User: A phenylalanine sits among leucines on the strands of my target, small nuclear ribonucleoprotein E, with acidic side chains nearby. The binder is a nanobody.

Target sequence: MASKSFSGRKLMVQPINLIFRFVQNKTRVQIWLYEDTTTRLEGIITGFDEYMNLVLKDTEEINLTNNERNSFGRLMLKGENVTVIMKCPRPEED

Starting nanobody: QVQLQESGGGLVQPGGSLRLSCAASGTISSIPRVGWYRQAPGKERELVASITRSGRTLYAESVEGRFTISRDNVKNTLYLQMNSLKPEDTAMYYCRDSLGLSWGQGTQVTVSS

Computed backbone of the complex, before any changes:
Amino acid sequence: MASKSFSGRKLMVQPINLIFRFVQNKTRVQIWLYEDTTTRLEGIITGFDEYMNLVLKDTEEINLTNNERNSFGRLMLKGENVTVIMKCPRPEED
Amino acid sequence: QVQLQESGGGLVQPGGSLRLSCAASGTISSIPRVGWYRQAPGKERELVASITRSGRTLYAESVEGRFTISRDNVKNTLYLQMNSLKPEDTAMYYCRDSLGLSWGQGTQVTVSS
């Protein structure tokens, strides 16, 4: 079916098993940042720990104010900064 | 409109330190996020570190543990303390807030023996 799963919609904080699946599938994710509605991150999670600290690759900073994207490369993101981890909103189905 | 001006760049040897400053023309406490970016010749500009209004920080993995971003709301100044500098840190460094529309002139950091 062509409709996207709403399981890919905004999630507050992901169970560790879901993050593990994102890593396994090399899923590009969008990450919402605590206390910041002007900036989001997109990237591929390559590692994580039990506190949901993340290592991302191919990371972009997305500026929602002006729609700029800036490369961040590899990033260690402390879990305390994360409010939502979701699949990238763009369609990725074949 | 808050305007940001970079300073503090220079020539240093590998392993050295520099402290970059980003002076604001107005109150920085109202800015949701301010970041340091860098651009080396022939490469695209990349985000190095950012800090929110409440002091939450992000760092690129390549600088984690070596660079520290901070802000002084009294002086309306953002800082980037760069330690253990490497030749690959050579770049023009820019500061910019998440509401900004244009880039400043930047400050050159050159790490060379």

How should I read the trials?

Model: Structures and changes in binding are all computed here, and none is measured. Numbering runs sequentially along each chain, without an antibody scheme, so that phenylalanine is the target's Phe72. Every change is made to the nanobody and judged against the working design, the best so far.

User: Would one expect weaker binding with proline 32 to tyrosine in CDR1, plus arginine 56 to serine and leucine 58 to lysine in CDR2?

Model: Yes, far weaker binding is expected. In the starting design, Pro32 rests on target Thr38, Arg56 lies against target Tyr34 and hydrogen bonds to the Glu80 backbone, and Leu58 meets target Phe72. The variant has no reliable pose, so blame cannot be divided.

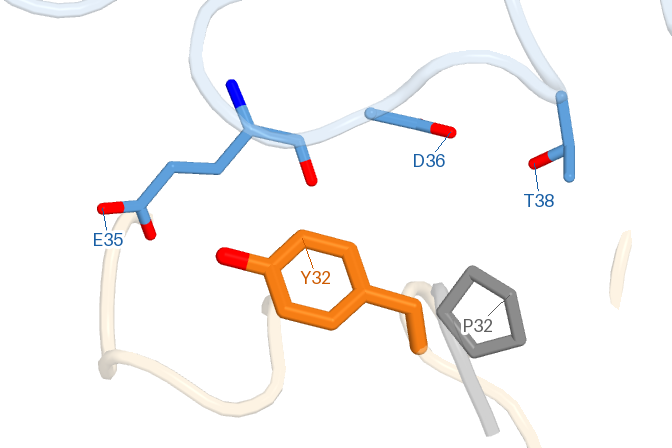
Proline 32 to tyrosine, overlaid on the earlier pose near target Glu35, Asp36 and Thr38, with the old side chain gray, the new orange and the target blue. Each close-up shows one of several predicted models, with close polar atoms joined by dashes; the description keeps to bonds found in a majority of the models.

User: Is predicted binding worse or better with proline 32 to valine, arginine 56 to lysine and, in CDR3, serine 98 to isoleucine?

Model: Far worse, with no trustworthy pose. Lysine keeps the charge but has less reach, and isoleucine lacks the hydroxyl that Ser98 offers target Thr38. Any of the changes could be responsible.

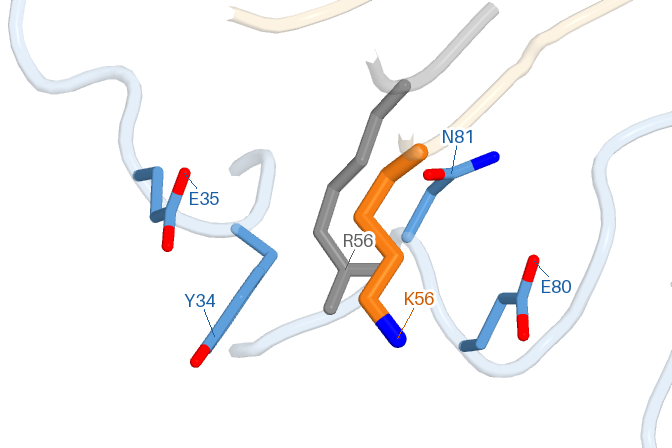
Arginine 56 to lysine, with target Tyr34, Glu35, Glu80 and Asn81.

User: Verdict on leucine 58 to isoleucine?

Model: Beneficial, by prediction, and it enters the working design. Leucine packs against target Phe72, while isoleucine also reaches Leu33, Leu77 and Asn81. Branching closer to the backbone seems to fit this largely hydrophobic patch better.

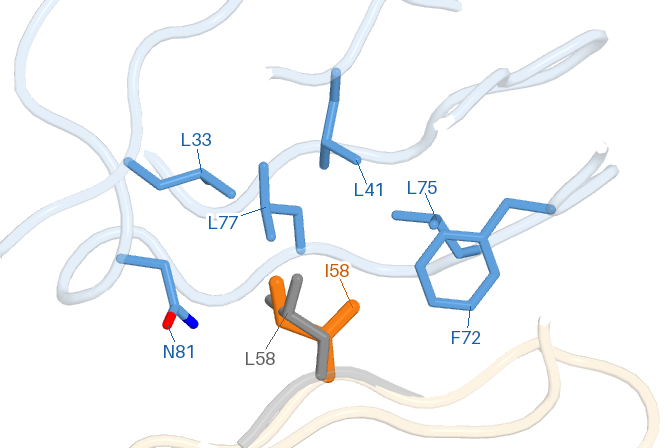
Leucine 58 to isoleucine, with target Leu33, Phe72, Leu77 and Asn81.

User: Serine 98 to glycine: keep or toss?

Model: Toss; predicted binding worsens. Glycine retains the backbone hydrogen bond to target Asn63 but loses those to Thr38 and Thr65, and the nanobody's Pro32 slips off Thr38. The hydroxyl probably helps secure this polar edge.

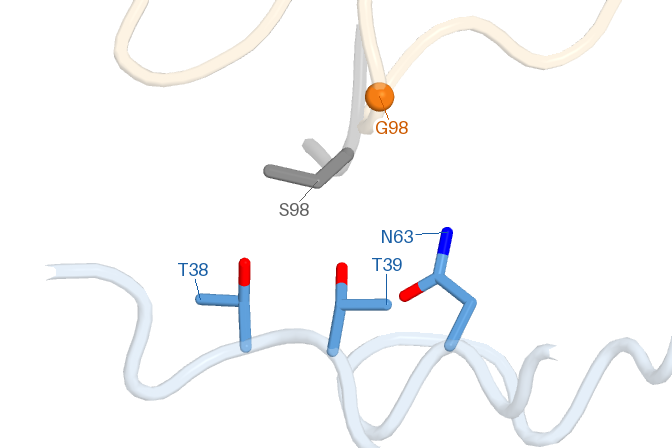
Serine 98 to glycine, with target Thr38, Thr39 and Asn63.

User: Would arginine 56 to serine, on its own, be expected to weaken binding?

Model: Yes, weaker binding is anticipated. In the working design, arginine lies against target Tyr34, forms a salt bridge with Glu35 and bonds to the Glu80 backbone. Serine only grazes Glu80 and Asn81, apparently too short to span the gap.

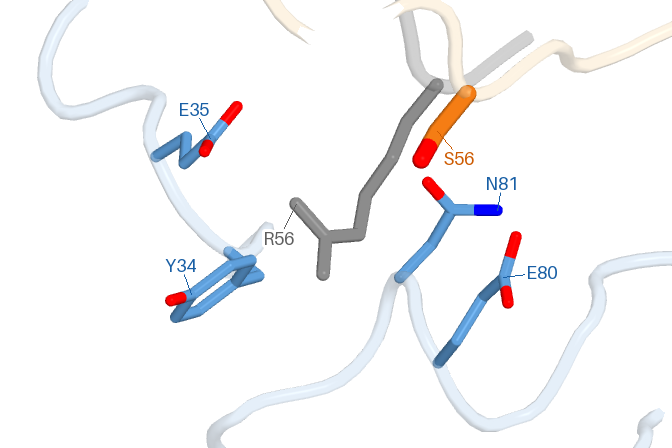
Arginine 56 to serine, with target Tyr34, Glu35, Glu80 and Asn81.

User: Worse or better with arginine 56 to histidine, isoleucine 58 to threonine and, in CDR3, arginine 96 to asparagine?

Model: Far worse in the prediction, and no dependable pose emerges. The trial shortens residue 56, puts a hydroxyl by the hydrophobic patch and removes the charge with which Arg96 pairs with target Glu68. Their separate costs are unknown.

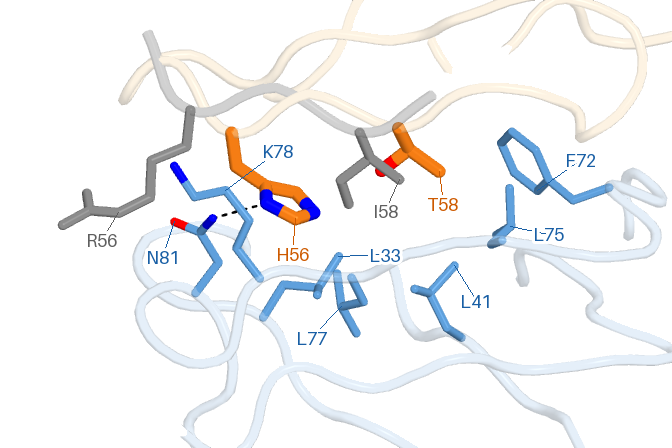
Isoleucine 58 to threonine and arginine 56 to histidine, with target Leu33, Phe72, Leu77 and Asn81.

User: What is the verdict on isoleucine 58 to lysine alone?

Model: Strongly detrimental, as modelled. The snug contact with target Leu33, Phe72, Leu77 and Asn81 gives way to an uncertain pose. Burying a charge there is probably costly, which could be enough to explain the first trial.

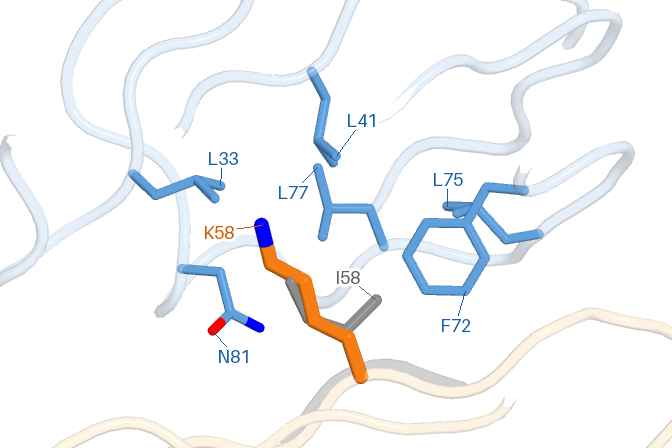
Isoleucine 58 to lysine, overlaid on the earlier pose near target Leu33, Phe72 and Leu77.

User: Keep or toss serine 54 to glycine, in CDR2?

Model: Either; predicted binding is about the same, so serine stays. Its hydrogen bond to target Glu35 dwindles to a faint touch with glycine, suggesting that this bond contributes little.

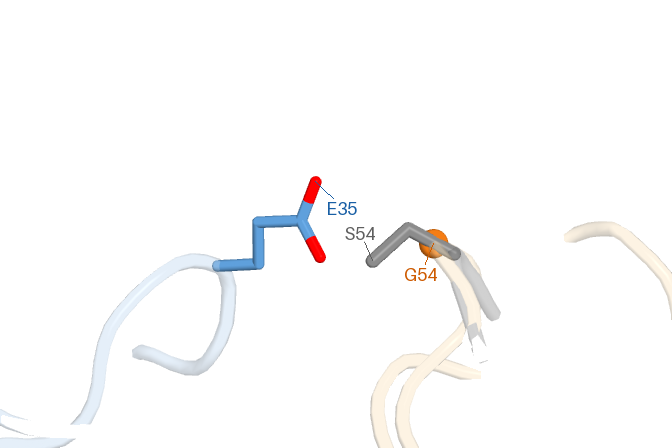
Serine 54 to glycine, with target Glu35.

User: Should I anticipate weaker binding from proline 32 to glutamine, arginine 33 to isoleucine and serine 54 to histidine?

Model: Yes, much weaker binding is anticipated, without a credible pose. Arg33 in CDR1 forms a salt bridge with target Asp36 that isoleucine cannot make. That is a plausible cause, though the other changes cloud it.

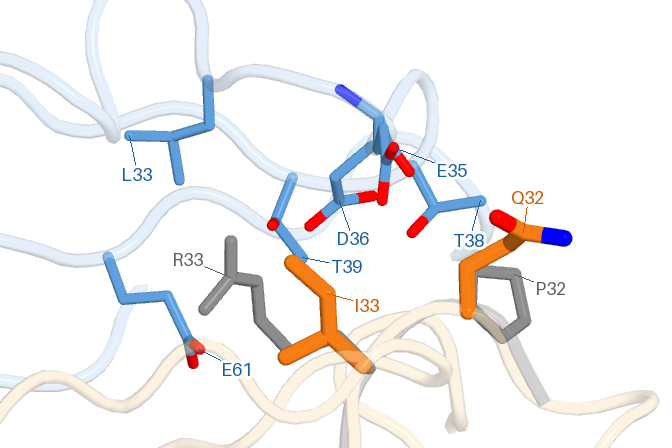
Arginine 33 to isoleucine and proline 32 to glutamine, overlaid on the earlier pose near target Asp36, Thr38 and Thr39.

User: Does isoleucine 58 to histidine make binding worse or better?

Model: Far worse, the prediction says, and the placement becomes unreliable. A flat, polar ring seems a poor substitute for a compact hydrocarbon against target Phe72 and the neighboring leucines.

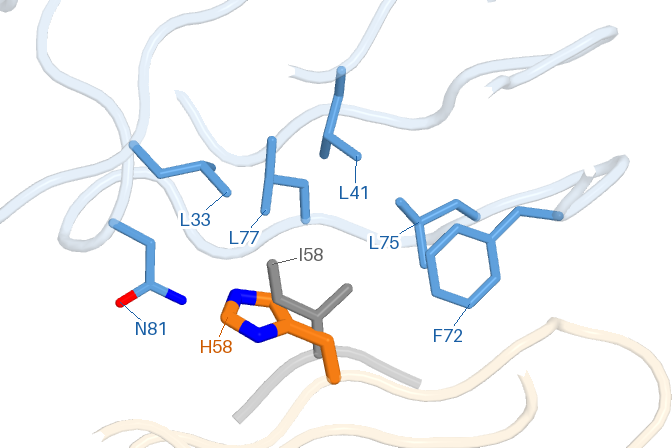
Isoleucine 58 to histidine, with target Leu33, Phe72, Leu75 and Leu77.

User: And the verdict on serine 50 to threonine, in CDR2?

Model: Predicted to be beneficial, so it is carried forward. Serine has no lasting target contact, and threonine merely brushes target Glu61. Elsewhere, the nanobody's Thr52 gains packing and a hydrogen bond with target Glu35, and its Glu46 meets target Ser71, while Pro32 leaves Thr38. The benefit may therefore be indirect.

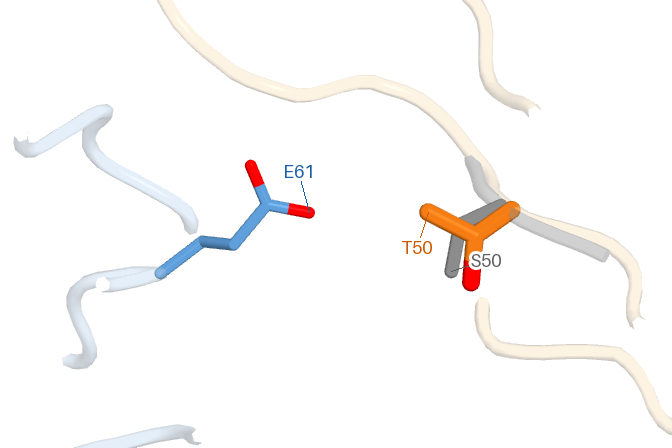
Serine 50 to threonine, with target Glu61.

User: Threonine 50 back to serine, threonine 52 to asparagine and, in CDR3, glycine 100 to alanine: keep or toss?

Model: Keep; predicted binding improves, making this the working design. Asn52 bonds to the backbone of target Tyr34, where threonine engaged Glu35. Ser50 again has no stable contact, and Ala100 just skims target Asn66. Pro32 and Arg33 settle onto target Thr38 and Thr39.

There are losses too: the Ser54 backbone bond and Arg56 salt bridge to target Glu35, and the Trp103 bond to target Glu68. No single change can claim the gain.

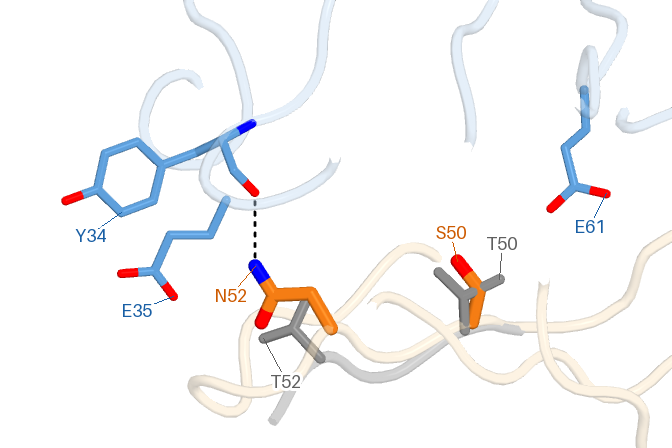
Threonine 52 to asparagine and threonine 50 to serine, with target Tyr34, Glu35 and Glu61.

User: Would one expect poorer binding with isoleucine 28 to leucine, proline 32 to tyrosine and asparagine 52 to serine?

Model: Yes, poorer binding is expected. Residue 28 in CDR1 stays clear of the target, and tyrosine rests on target Thr38 as proline does. Ser52 loses the bond to the target's Tyr34 backbone, the likeliest cause though not an isolated one. Arg56 regains its salt bridge with target Glu35, without rescuing the variant.

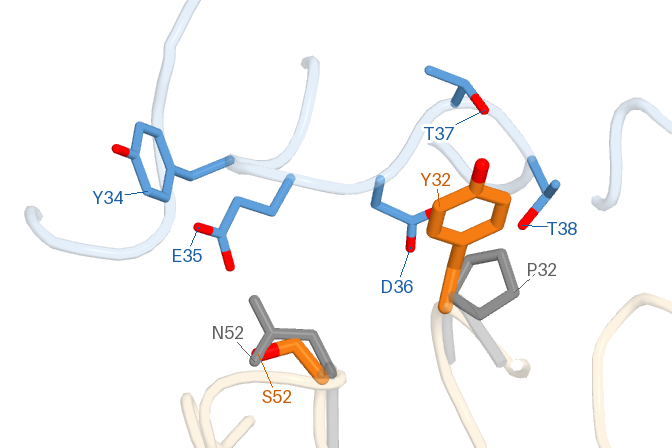
Proline 32 to tyrosine and asparagine 52 to serine, with target Tyr34, Glu35 and Thr38.

User: Worse or better with arginine 56 to phenylalanine, tyrosine 59 to tryptophan and leucine 99 to glutamate?

Model: Predicted binding is far worse, with no convincing pose. Tyr59 only skirts target Phe72 and Leu75, as Leu99 does Thr38 and Thr65. Arg56 is more closely involved, and phenylalanine cannot donate its hydrogen bond to target Glu80, but the added bulk or negative charge may also matter.

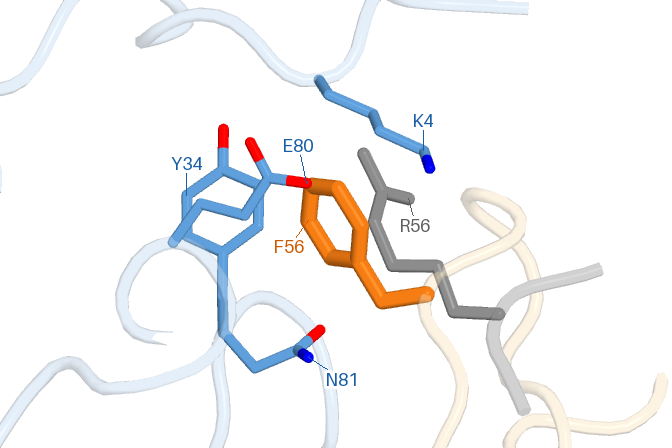
Arginine 56 to phenylalanine, with target Tyr34, Glu80 and Asn81.

User: Verdict on serine 54 to threonine?

Model: Neutral, as computed, and serine remains. Threonine keeps the hydrogen bond to target Glu35, while Arg56 loses its packing against target Asn81. The extra methyl group brings no evident advantage.

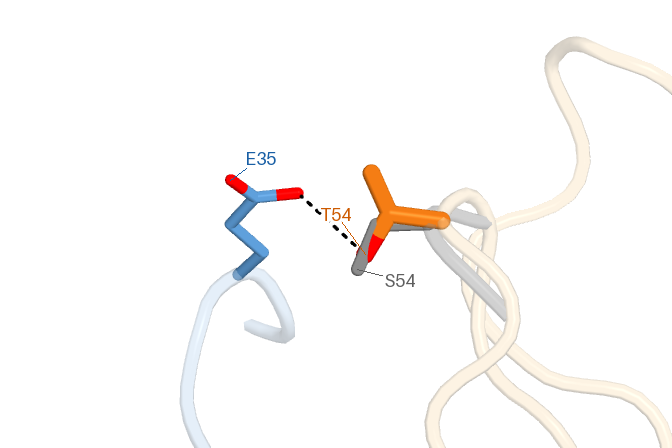
Serine 54 to threonine, with target Glu35.

User: Keep or toss proline 32 to glutamine, arginine 33 to asparagine and isoleucine 58 to phenylalanine?

Model: Toss; predicted binding falls sharply and the pose is unresolved. Asparagine gives up the salt bridge to target Asp36, and phenylalanine may crowd the patch around target Phe72, but neither is tested alone.

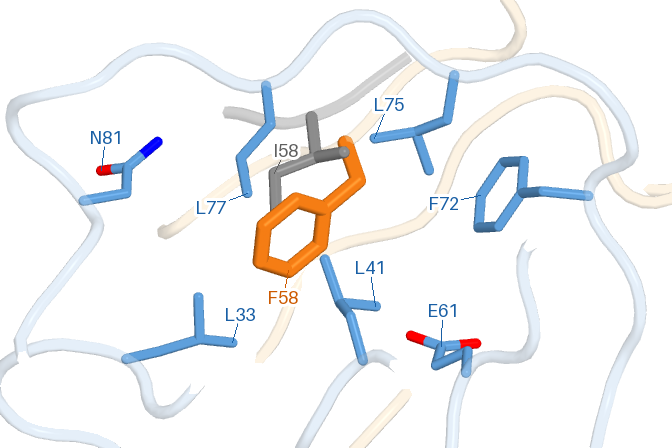
Isoleucine 58 to phenylalanine, with target Leu33, Phe72 and Leu77.

User: Would arginine 56 to glutamate be expected to bind less well?

Model: Yes, far less well in the prediction. Arginine packs against target Tyr34, Glu80 and Asn81, whereas glutamate sets a negative charge beside Glu80. The likely repulsion seems to unsettle CDR2: Asn52 loses its bond to target Tyr34, and Thr57 and Ile58 both lose contacts with target Asn81.

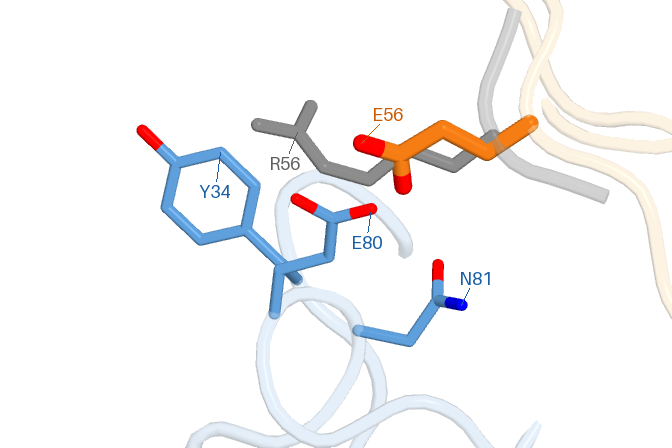
Arginine 56 to glutamate, with target Tyr34, Glu80 and Asn81.

User: Is binding worse or better with arginine 33 to tyrosine, threonine 57 to isoleucine and tyrosine 59 to tryptophan?

Model: Far worse as modelled, with no secure pose. Thr57 bonds to target Asn81 through its backbone, which isoleucine could in principle preserve, and Tyr59 is peripheral. Losing Arg33's pairing with target Asp36 is again a suspect, though unproven.

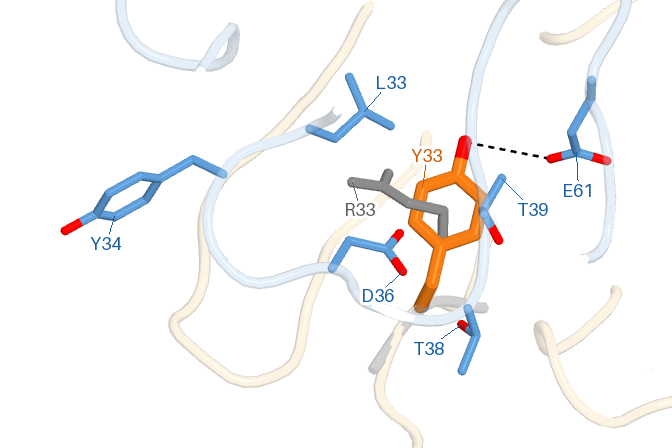
Arginine 33 to tyrosine, with target Asp36, Thr38 and Thr39.

User: Which design comes out best?

Model: The one carrying threonine 52 to asparagine, leucine 58 to isoleucine and glycine 100 to alanine. It is predicted to bind far better than the start, with a confidently modelled interface.

Final sequence: QVQLQESGGGLVQPGGSLRLSCAASGTISSIPRVGWYRQAPGKERELVASINRSGRTIYAESVEGRFTISRDNVKNTLYLQMNSLKPEDTAMYYCRDSLALSWGQGTQVTVSS

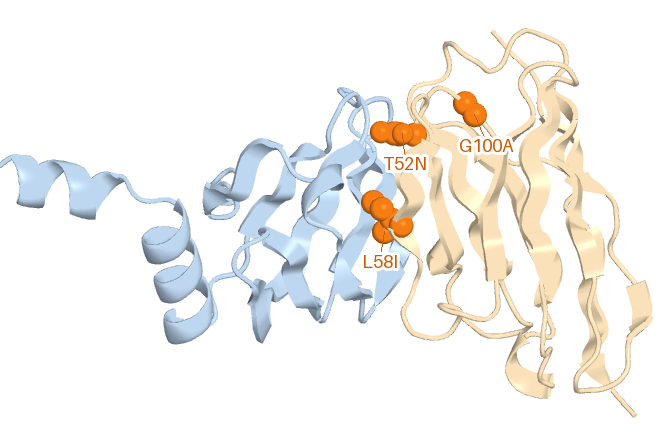
The final complex, with the target pale blue, the nanobody pale orange and the side chains that differ from the start as orange spheres.

User: So what does this target want from a binder?

Model: The predictions favor a compact, branched hydrophobe at position 58, with isoleucine against target Leu33, Phe72 and Leu77. They favor arginine at 56, reaching target Tyr34 and the Glu80 backbone, and serine at 98 for target Thr38. Asparagine at 52, bonding to the target's Tyr34 backbone, also looks useful, as do arginines at 33 and 96 facing target Asp36 and Glu68, though these are only changed in combinations.

The framework supplies contacts that no trial varies: Tyr37 meets target Glu61, Leu47 and Ala60 flank target Phe72, and the nanobody's own Glu61 pairs with target Arg74. Position 54 tolerates glycine, serine or threonine. The predictions argue against lysine or histidine at 58, serine or especially glutamate at 56, and glycine at 98.